# Refining an antibody Fv against a DUF2007 protein

The starting design is an antibody Fv, pairing the variable domains of a heavy chain (HC) and a light chain (LC). Modeling finds no reliable way to seat it on its target, a DUF2007 domain-containing protein from an unclassified Ammoniphilus. All structures and binding effects here are computed, and none has been tested experimentally.

Target (possibly one domain of the protein): MLQRLWQKWDWDSSRLWCIIYIDSNTFRRDRVGEILRDAGVLVKSSEEHLFVTQEQYDQALVVLKHHGY

Starting design: VH: QVQLVQSGAEVKKPGESLKISCKGSGYTFDLKNVGWVRQKPGKGLEWVGIIFLITNVKRYSPSFQGLVTFSADKSSSTAYLQWSSLQASDTAIYYCARLDLRPPFKGLDVWGQGTTVTVSS VL: QSVLTQPPSASGTPGQRVTISCSGGSSKIGSFYFNWYQQLPATAPKLLIYNNNQRPSGVSDRFSGSKSGTSASLAISGLQSVDEADYFCAALDIEEIYTLFGGGTKLTVL

Backbone model:
Amino acid sequence: MLQRLWQKWDWDSSRLWCIIYIDSNTFRRDRVGEILRDAGVLVKSSEEHLFVTQEQYDQALVVLKHHGY
Amino acid sequence: QVQLVQSGAEVKKPGESLKISCKGSGYTFDLKNVGWVRQKPGKGLEWVGIIFLITNVKRYSPSFQGLVTFSADKSSSTAYLQWSSLQASDTAIYYCARLDLRPPFKGLDVWGQGTTVTVSS
Amino acid sequence: QSVLTQPPSASGTPGQRVTISCSGGSSKIGSFYFNWYQQLPATAPKLLIYNNNQRPSGVSDRFSGSKSGTSASLAISGLQSVDEADYFCAALDIEEIYTLFGGGTKLTVL
């Protein structure tokens, strides 16, 4: 029970994931993901959200600001 | 006109340090990524890892974690691969290549000529 | 062992069509992007095919690539003696940011 709940809330048990970007438009969300990944930021997508690791959150914000987000 | 030019061949003894270079030209170096690939004599290609120049993020293949270090000097458009203590098993050709992770996903699209590293007593 | 499996050798005669297979061992490879590299003796690898089936500028249309699930294939039509080389498949994971290489296939033109 607890092991399944932990897996549901943690896509990778070695990493903590934070929301970086919300957009219902798939095209805009995908463009943001591509920008972040090409800069070396790990990105996961679920529903309308993009997630980055806690370790890279500040770097991700800087990358997005450089691209006008 | 895009090219990557690597430093010349190295002959070293076990335990010595080494830093090899990869200089990019014909493109905006700081906005692209540099991957490193090893090829042991008579063997295939092995992923060493990547440095992302925009963020200075470094990502090593598990086989190389703790064994090598990536760095870059943006002012000279040069990426570096270095060892603190070479071993005979490090004898190989080391390639740098430009990595592109955006559509159309070219991957390792431009390769340097390789740097041959020979480590022997 | 390599996660991407290639035959260690392949052969054909001039003018034939030859294919080189690349089989992934994991279902997650199905979302990866396949590249092919040609390595002539004593030279750096050269990008031959990217994004499963795309040719970069300057690569002959005799070379083509395809992907099916977790497997990829390189085809060489109108085989020529200059095609004698090592051929490596590679799979790019853009989410985890790493590249897998196959073991390579030595192509001989008889």

Residues are numbered sequentially along each chain, rather than by an antibody scheme. Binder residues are marked HC or LC, and unmarked residues belong to the target. Each variant is built on the baseline, the best design so far.

## 1. LC I97->V

LC I97 lies in CDR-L3 and, without a settled pose, has no assignable contacts. Carrying LC I97->V, the binder is predicted to bind better than the starting design, and this becomes the baseline.

The Fv now docks, with the valine just grazing R37. So faint a contact hardly explains the gain, though a shorter side chain may help the loop fit.

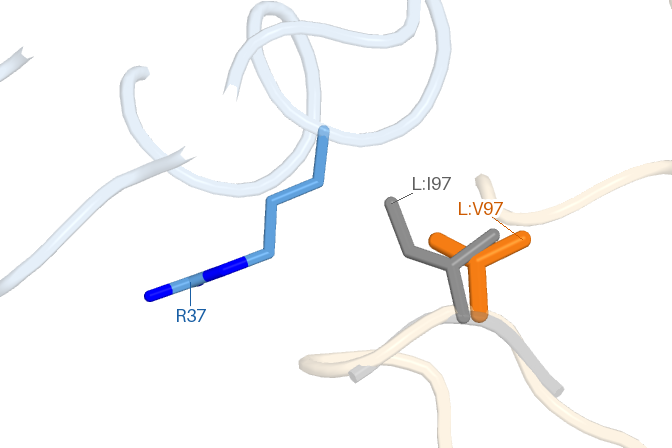
LC I97->V near target R37, with the old binder laid onto the new pose, the old side chain gray, the new one orange and target residues blue. Dashes in these pictures mark polar contacts in a single prediction; a bond that most other predictions lack is treated as absent in the text.

## 2. HC F52->Y + HC F105->L

HC F52 in CDR-H2 lies against D38, A39 and G40, while HC F105 in CDR-H3 rests on E34. With these mutations applied, binding is presumably much reduced, so the baseline stays.

No dependable pose remains. One ring gains a polar hydroxyl and the other gives way to a smaller side chain, and either could disturb packing.

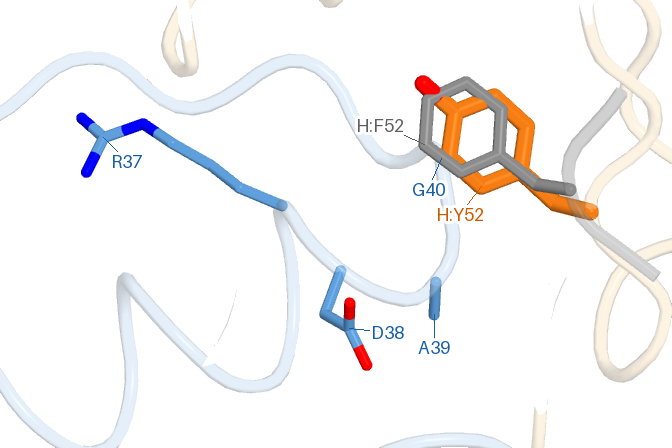
HC F52->Y with target R37, D38, A39 and G40.

## 3. LC K28->V

LC K28 in CDR-L1 leans on W6. For the modeled complex, this is an affinity-neutral change, and it is not kept.

Valine finds no lasting partner. The pose shifts, and LC I29 leaves L2 while LC F32 leaves W6, suggesting that the target's N-terminal stretch contributes little.

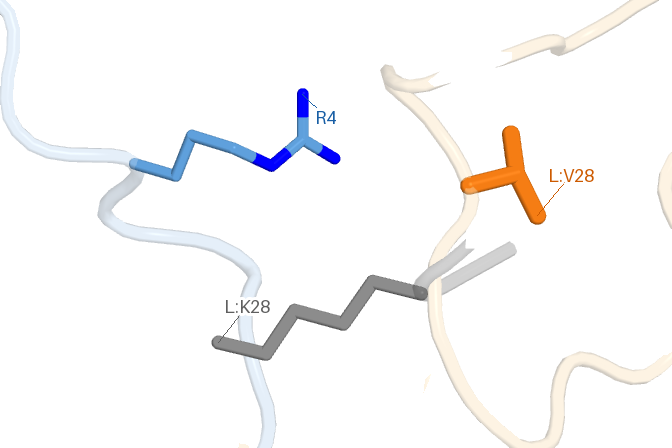
LC K28->V near target R4, with the old binder laid onto the new pose.

## 4. HC N33->E + HC T55->S

HC N33 in CDR-H1 hydrogen-bonds to the side chain and backbone of D38. HC T55 in CDR-H2 packs against A39 and Q59, hydrogen-bonding to the A39 backbone and, through its own backbone, to Q59. For this variant, we'd expect far weaker binding than the baseline's, and it is dropped.

The model can no longer place the Fv reliably. Glutamate would bring negative charge toward D38, and serine lacks threonine's methyl for packing, but their effects cannot be separated.

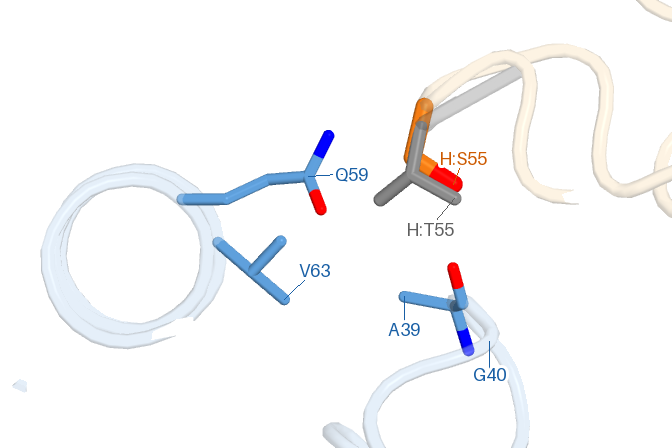
HC T55->S with target A39, G40, Q59 and V63, the variant laid onto the earlier pose.

## 5. HC F52->Y + LC I29->N

HC F52 covers D38 through G40, and LC I29 in CDR-L1 touches L2. Carrying this pair, the binder is predicted to bind worse than the baseline, which stands.

Docking again becomes uncertain. The tyrosine is a suspect, being shared with variant 2, but a polar asparagine replacing hydrophobic isoleucine could also unsettle CDR-L1.

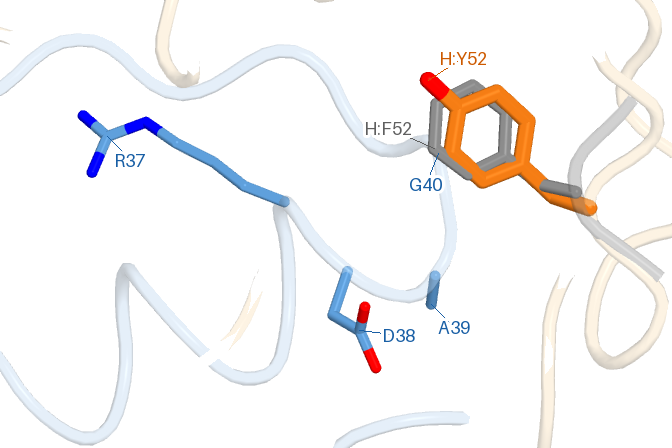
HC F52->Y beside target residues R37 through G40.

## 6. HC I54->Q

HC I54 in CDR-H2 only brushes V63. With HC I54->Q applied, binding is presumably greatly enhanced, making this the new baseline.

Glutamine packs against A39 and hydrogen-bonds to H67. Its longer reach and amide tip probably satisfy a polar partner that isoleucine cannot. As the pose shifts, HC R59, HC P62 and LC K28 release W9, L5 and W6, respectively, another sign that the N-terminal contacts are dispensable.

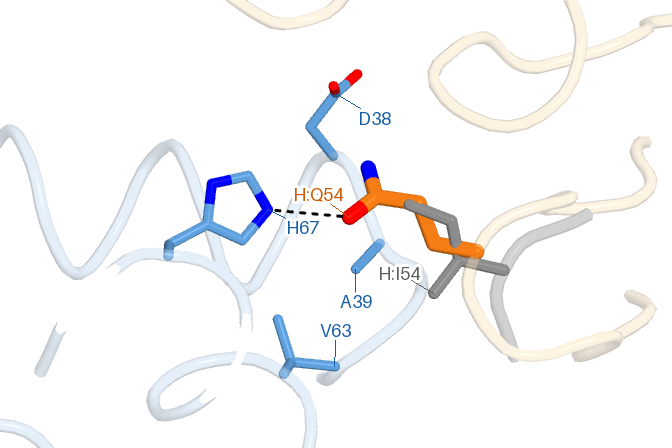
HC I54->Q with target D38, A39, V63 and H67.

## 7. LC E95->D

LC E95 in CDR-L3 makes only glancing contact with R37. In the model, this is an affinity-neutral change, so glutamate stays.

Aspartate forms a salt bridge with R37. Pairing charges means stripping some of their water, a cost that may cancel the attraction here.

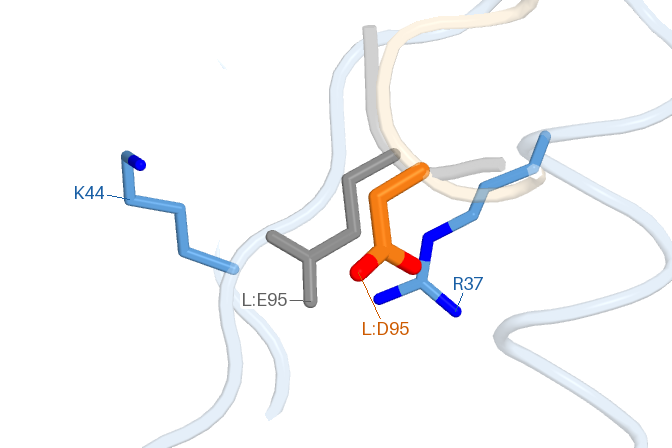
LC E95->D with target R37 and K44.

## 8. HC V57->I + HC L101->F

HC V57 in CDR-H2 skims G40, Q56 and Q59. HC L101 in CDR-H3 packs against D38 and hydrogen-bonds to it through its own backbone. We'd expect binding on par with the baseline's, and neither mutation is retained.

In a shifted pose, isoleucine settles on G40 and LC V97 on R37. Phenylalanine keeps the backbone bond but loses the packing on D38, so small gains and losses may balance.

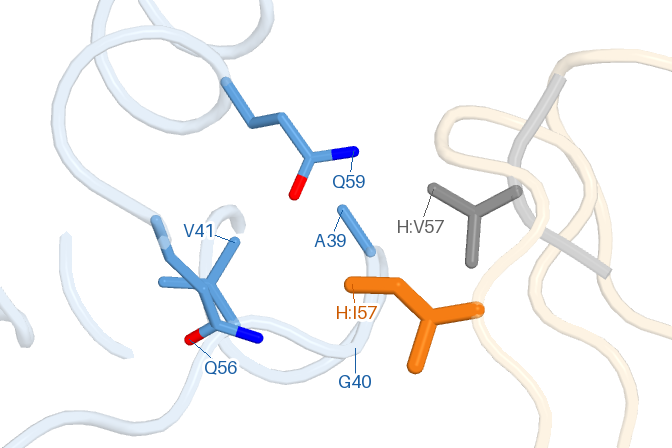
HC V57->I with target A39, G40, V41, Q56 and Q59.

## 9. HC R59->Y + LC E96->D

HC R59 in CDR-H2 hydrogen-bonds to the G40 backbone and lies against L42, while LC E96 in CDR-L3 forms a salt bridge with K44. Carrying both mutations, the binder is predicted to bind like the baseline, which remains in place.

Tyrosine preserves arginine's contacts and adds a hydrogen bond to Q56. Aspartate pairs with R15 instead of K44, and LC V97 meets L42. However, HC N33 loses its bonding to D38, as does HC Q54 to H67, apparently an even trade.

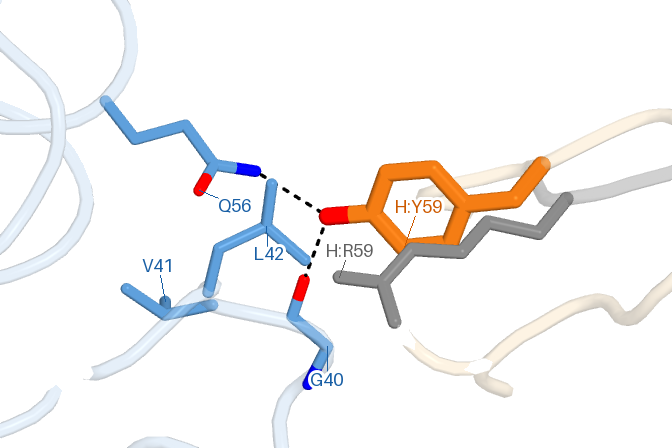
HC R59->Y with target G40, V41, L42 and Q56.

## 10. HC F52->V

HC F52 spreads its ring over D38, A39 and G40. With HC F52->V applied, binding is presumably sharply reduced, and phenylalanine stays.

The variant has no trustworthy pose, and this time a single mutation is responsible. Alanine and glycine leave the target backbone accessible, and valine is probably too small to cover it as a flat ring does.

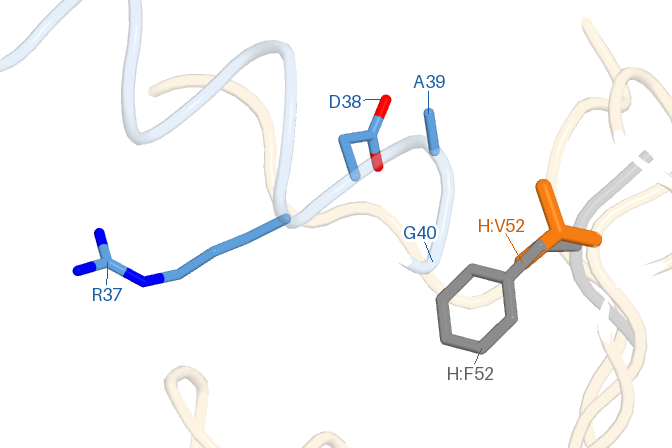
HC F52->V with target R37 through G40, the variant laid onto the earlier pose.

## 11. HC T55->F

HC T55 both packs against and hydrogen-bonds to A39 and Q59. For the computed complex, this is an affinity-reducing change, and it is discarded.

Phenylalanine contacts A39 and V63 but loses threonine's hydrogen bonds. The pose moves, pulling HC N33 and HC F52 off D38 and placing HC R59 near the like-charged R15. New packing of HC K32 on D38 and HC L101 on R37 apparently cannot compensate. The site seems to suit a compact, polar residue.

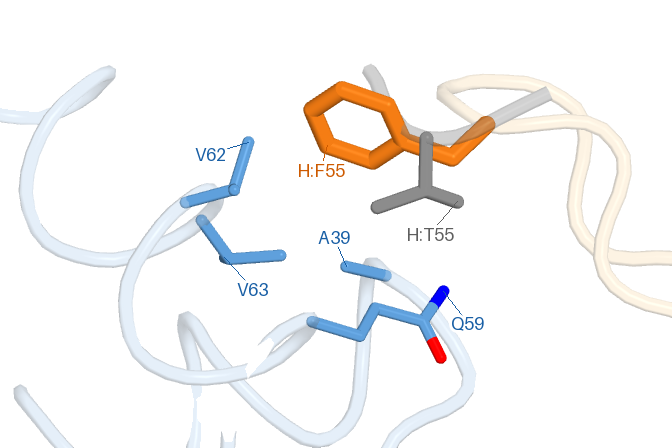
HC T55->F with target A39, Q59, V62 and V63.

## 12. HC R59->N

HC R59 reaches L42 and the G40 backbone. For this variant, we'd expect weaker binding than the baseline's, so arginine stays.

Asparagine makes no persistent contact, and HC R102 in CDR-H3 slips off E34 and I35. Since tyrosine maintains the local contacts in variant 9, reach and a hydrogen-bond donor probably matter more than positive charge.

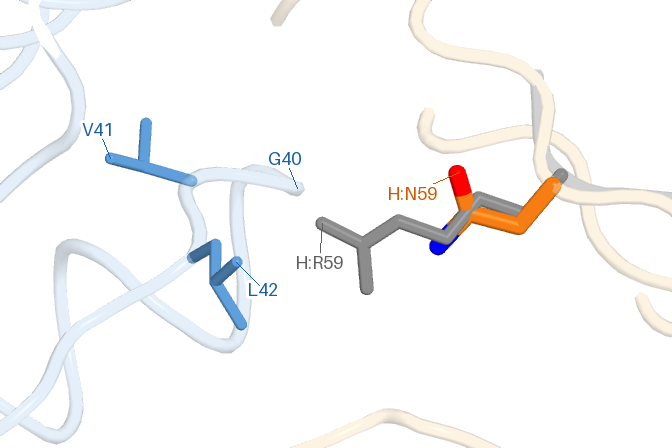
HC R59->N with target G40, V41 and L42.

## 13. HC L99->R

HC L99 in CDR-H3 lightly touches D38. Carrying HC L99->R, the binder is predicted to bind worse than the baseline, which is retained.

Despite its complementary charge, arginine engages neither D38 nor any other target residue steadily. HC R102 again leaves E34 and I35, hinting that leucine helps support the loop's shape.

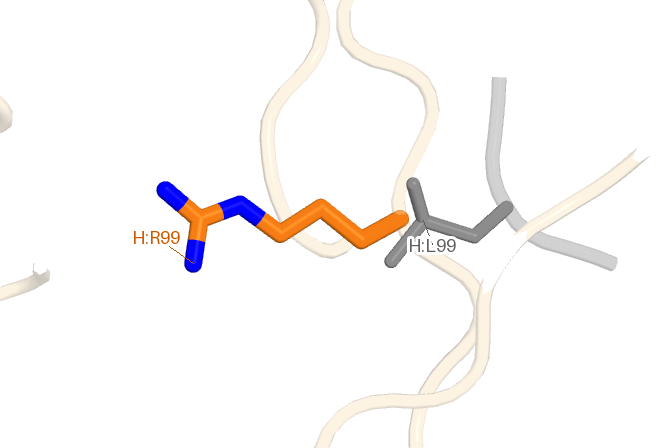
HC L99->R, with no target residue close enough to be drawn.

## 14. HC F52->Y + HC D100->H

HC F52 rests on D38 through G40, and HC D100 in CDR-H3 sits near the similarly negative D38. With this pair applied, binding is presumably reduced, and the baseline holds.

Tyrosine keeps phenylalanine's contacts, so it can fit here. Histidine removes the charge conflict but finds no stable partner, while HC L101 loses its backbone bond to D38 and HC R102 leaves E34 and I35. Aspartate may be organizing CDR-H3, although neither mutation is tested alone.

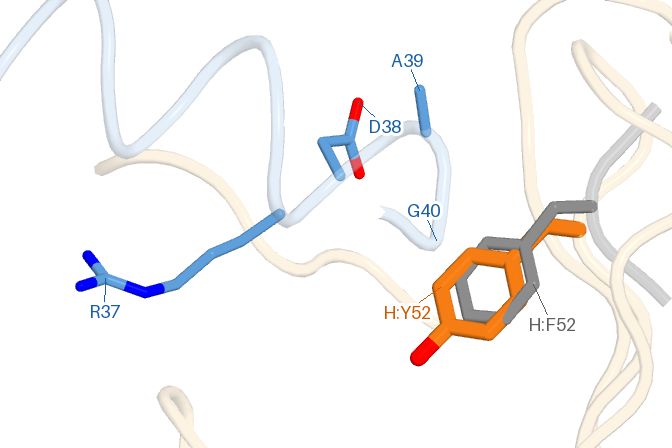
HC F52->Y alongside target R37, D38, A39 and G40.

## 15. HC F52->P + HC R59->K

These CDR-H2 residues share G40, with HC F52 also covering D38 and A39, and HC R59 touching L42. In the model, this is a strongly affinity-reducing change, and it is set aside.

No reliable pose emerges. Proline removes the aromatic ring and constrains the backbone, a plausible cause given variant 10, though the shorter lysine may contribute.

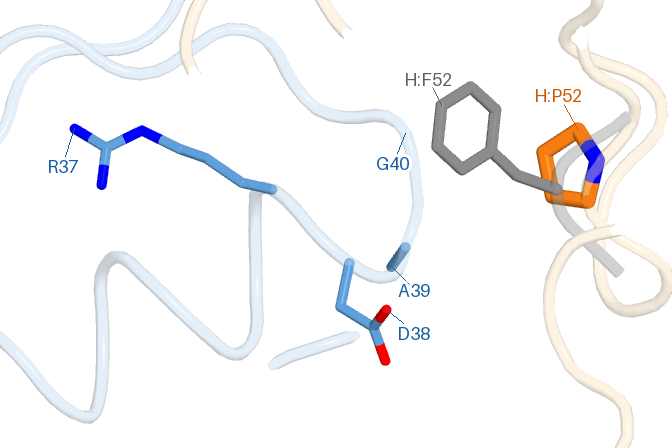
HC F52->P with target R37 through G40, the variant laid onto the earlier pose.

## 16. HC L101->A + LC I94->V

HC L101 holds D38 through packing and a backbone hydrogen bond, while LC I94 in CDR-L3 grazes R37. We'd expect stronger binding than the baseline's, and both mutations are kept.

Alanine and valine preserve those contacts, while the pose shifts and HC R102 leaves E34. The contacts do not explain the gain. Smaller side chains may ease crowding, but neither can be credited alone.

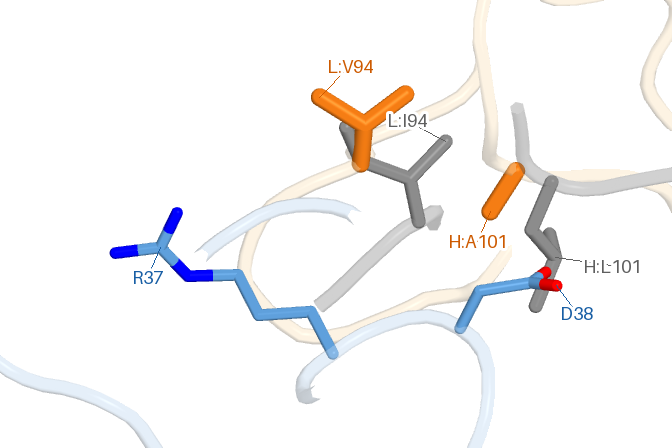
HC L101->A + LC I94->V with target R37 and D38.

## What this target wants from a binder

The best design carries LC I97->V + HC I54->Q + HC L101->A + LC I94->V. It has a confidently modeled interface and is predicted to bind far better than the starting design.

Final design: VH: QVQLVQSGAEVKKPGESLKISCKGSGYTFDLKNVGWVRQKPGKGLEWVGIIFLQTNVKRYSPSFQGLVTFSADKSSSTAYLQWSSLQASDTAIYYCARLDARPPFKGLDVWGQGTTVTVSS VL: QSVLTQPPSASGTPGQRVTISCSGGSSKIGSFYFNWYQQLPATAPKLLIYNNNQRPSGVSDRFSGSKSGTSASLAISGLQSVDEADYFCAALDVEEVYTLFGGGTKLTVL

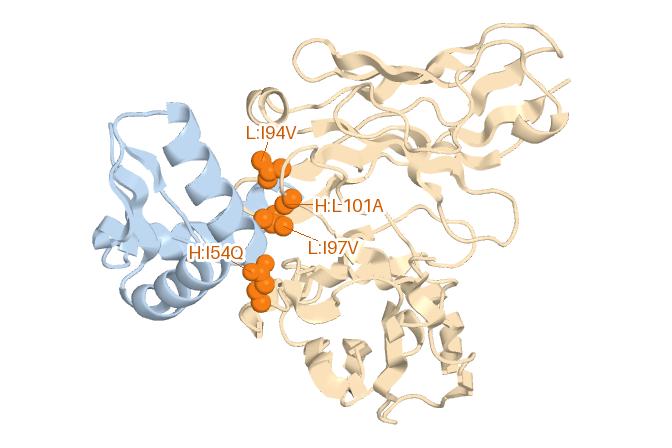
The final complex, with the target pale blue, the binder pale orange and side chains that differ from the start as orange spheres.

The predictions favor a heavy-chain grip where the helix bearing D38 and A39 turns into the G40 loop. CDR-H2 supplies much of it, with an aromatic ring at HC F52, an amide reaching H67 at HC Q54, a compact hydrogen-bonding residue at HC T55 and a long donor reaching G40 at HC R59. HC V57 also packs against G40.

D38 takes hydrogen bonds from HC N33 and the backbone of HC A101, where a small side chain suffices, and packing from HC R102. At the edges, HC L31 meets H66, HC P103 meets E34 and LC E95 meets R37. In CDR-L3, valine is favored at LC position 97 and accommodated at LC position 94.

The models argue against replacing HC F52 with a small residue, adding bulk at HC T55 or shortening HC R59 to asparagine. They also favor leaving HC L99 and, more tentatively, HC D100 alone. Adding a salt bridge to R37 or preserving contacts with the target's N-terminus brings little predicted benefit.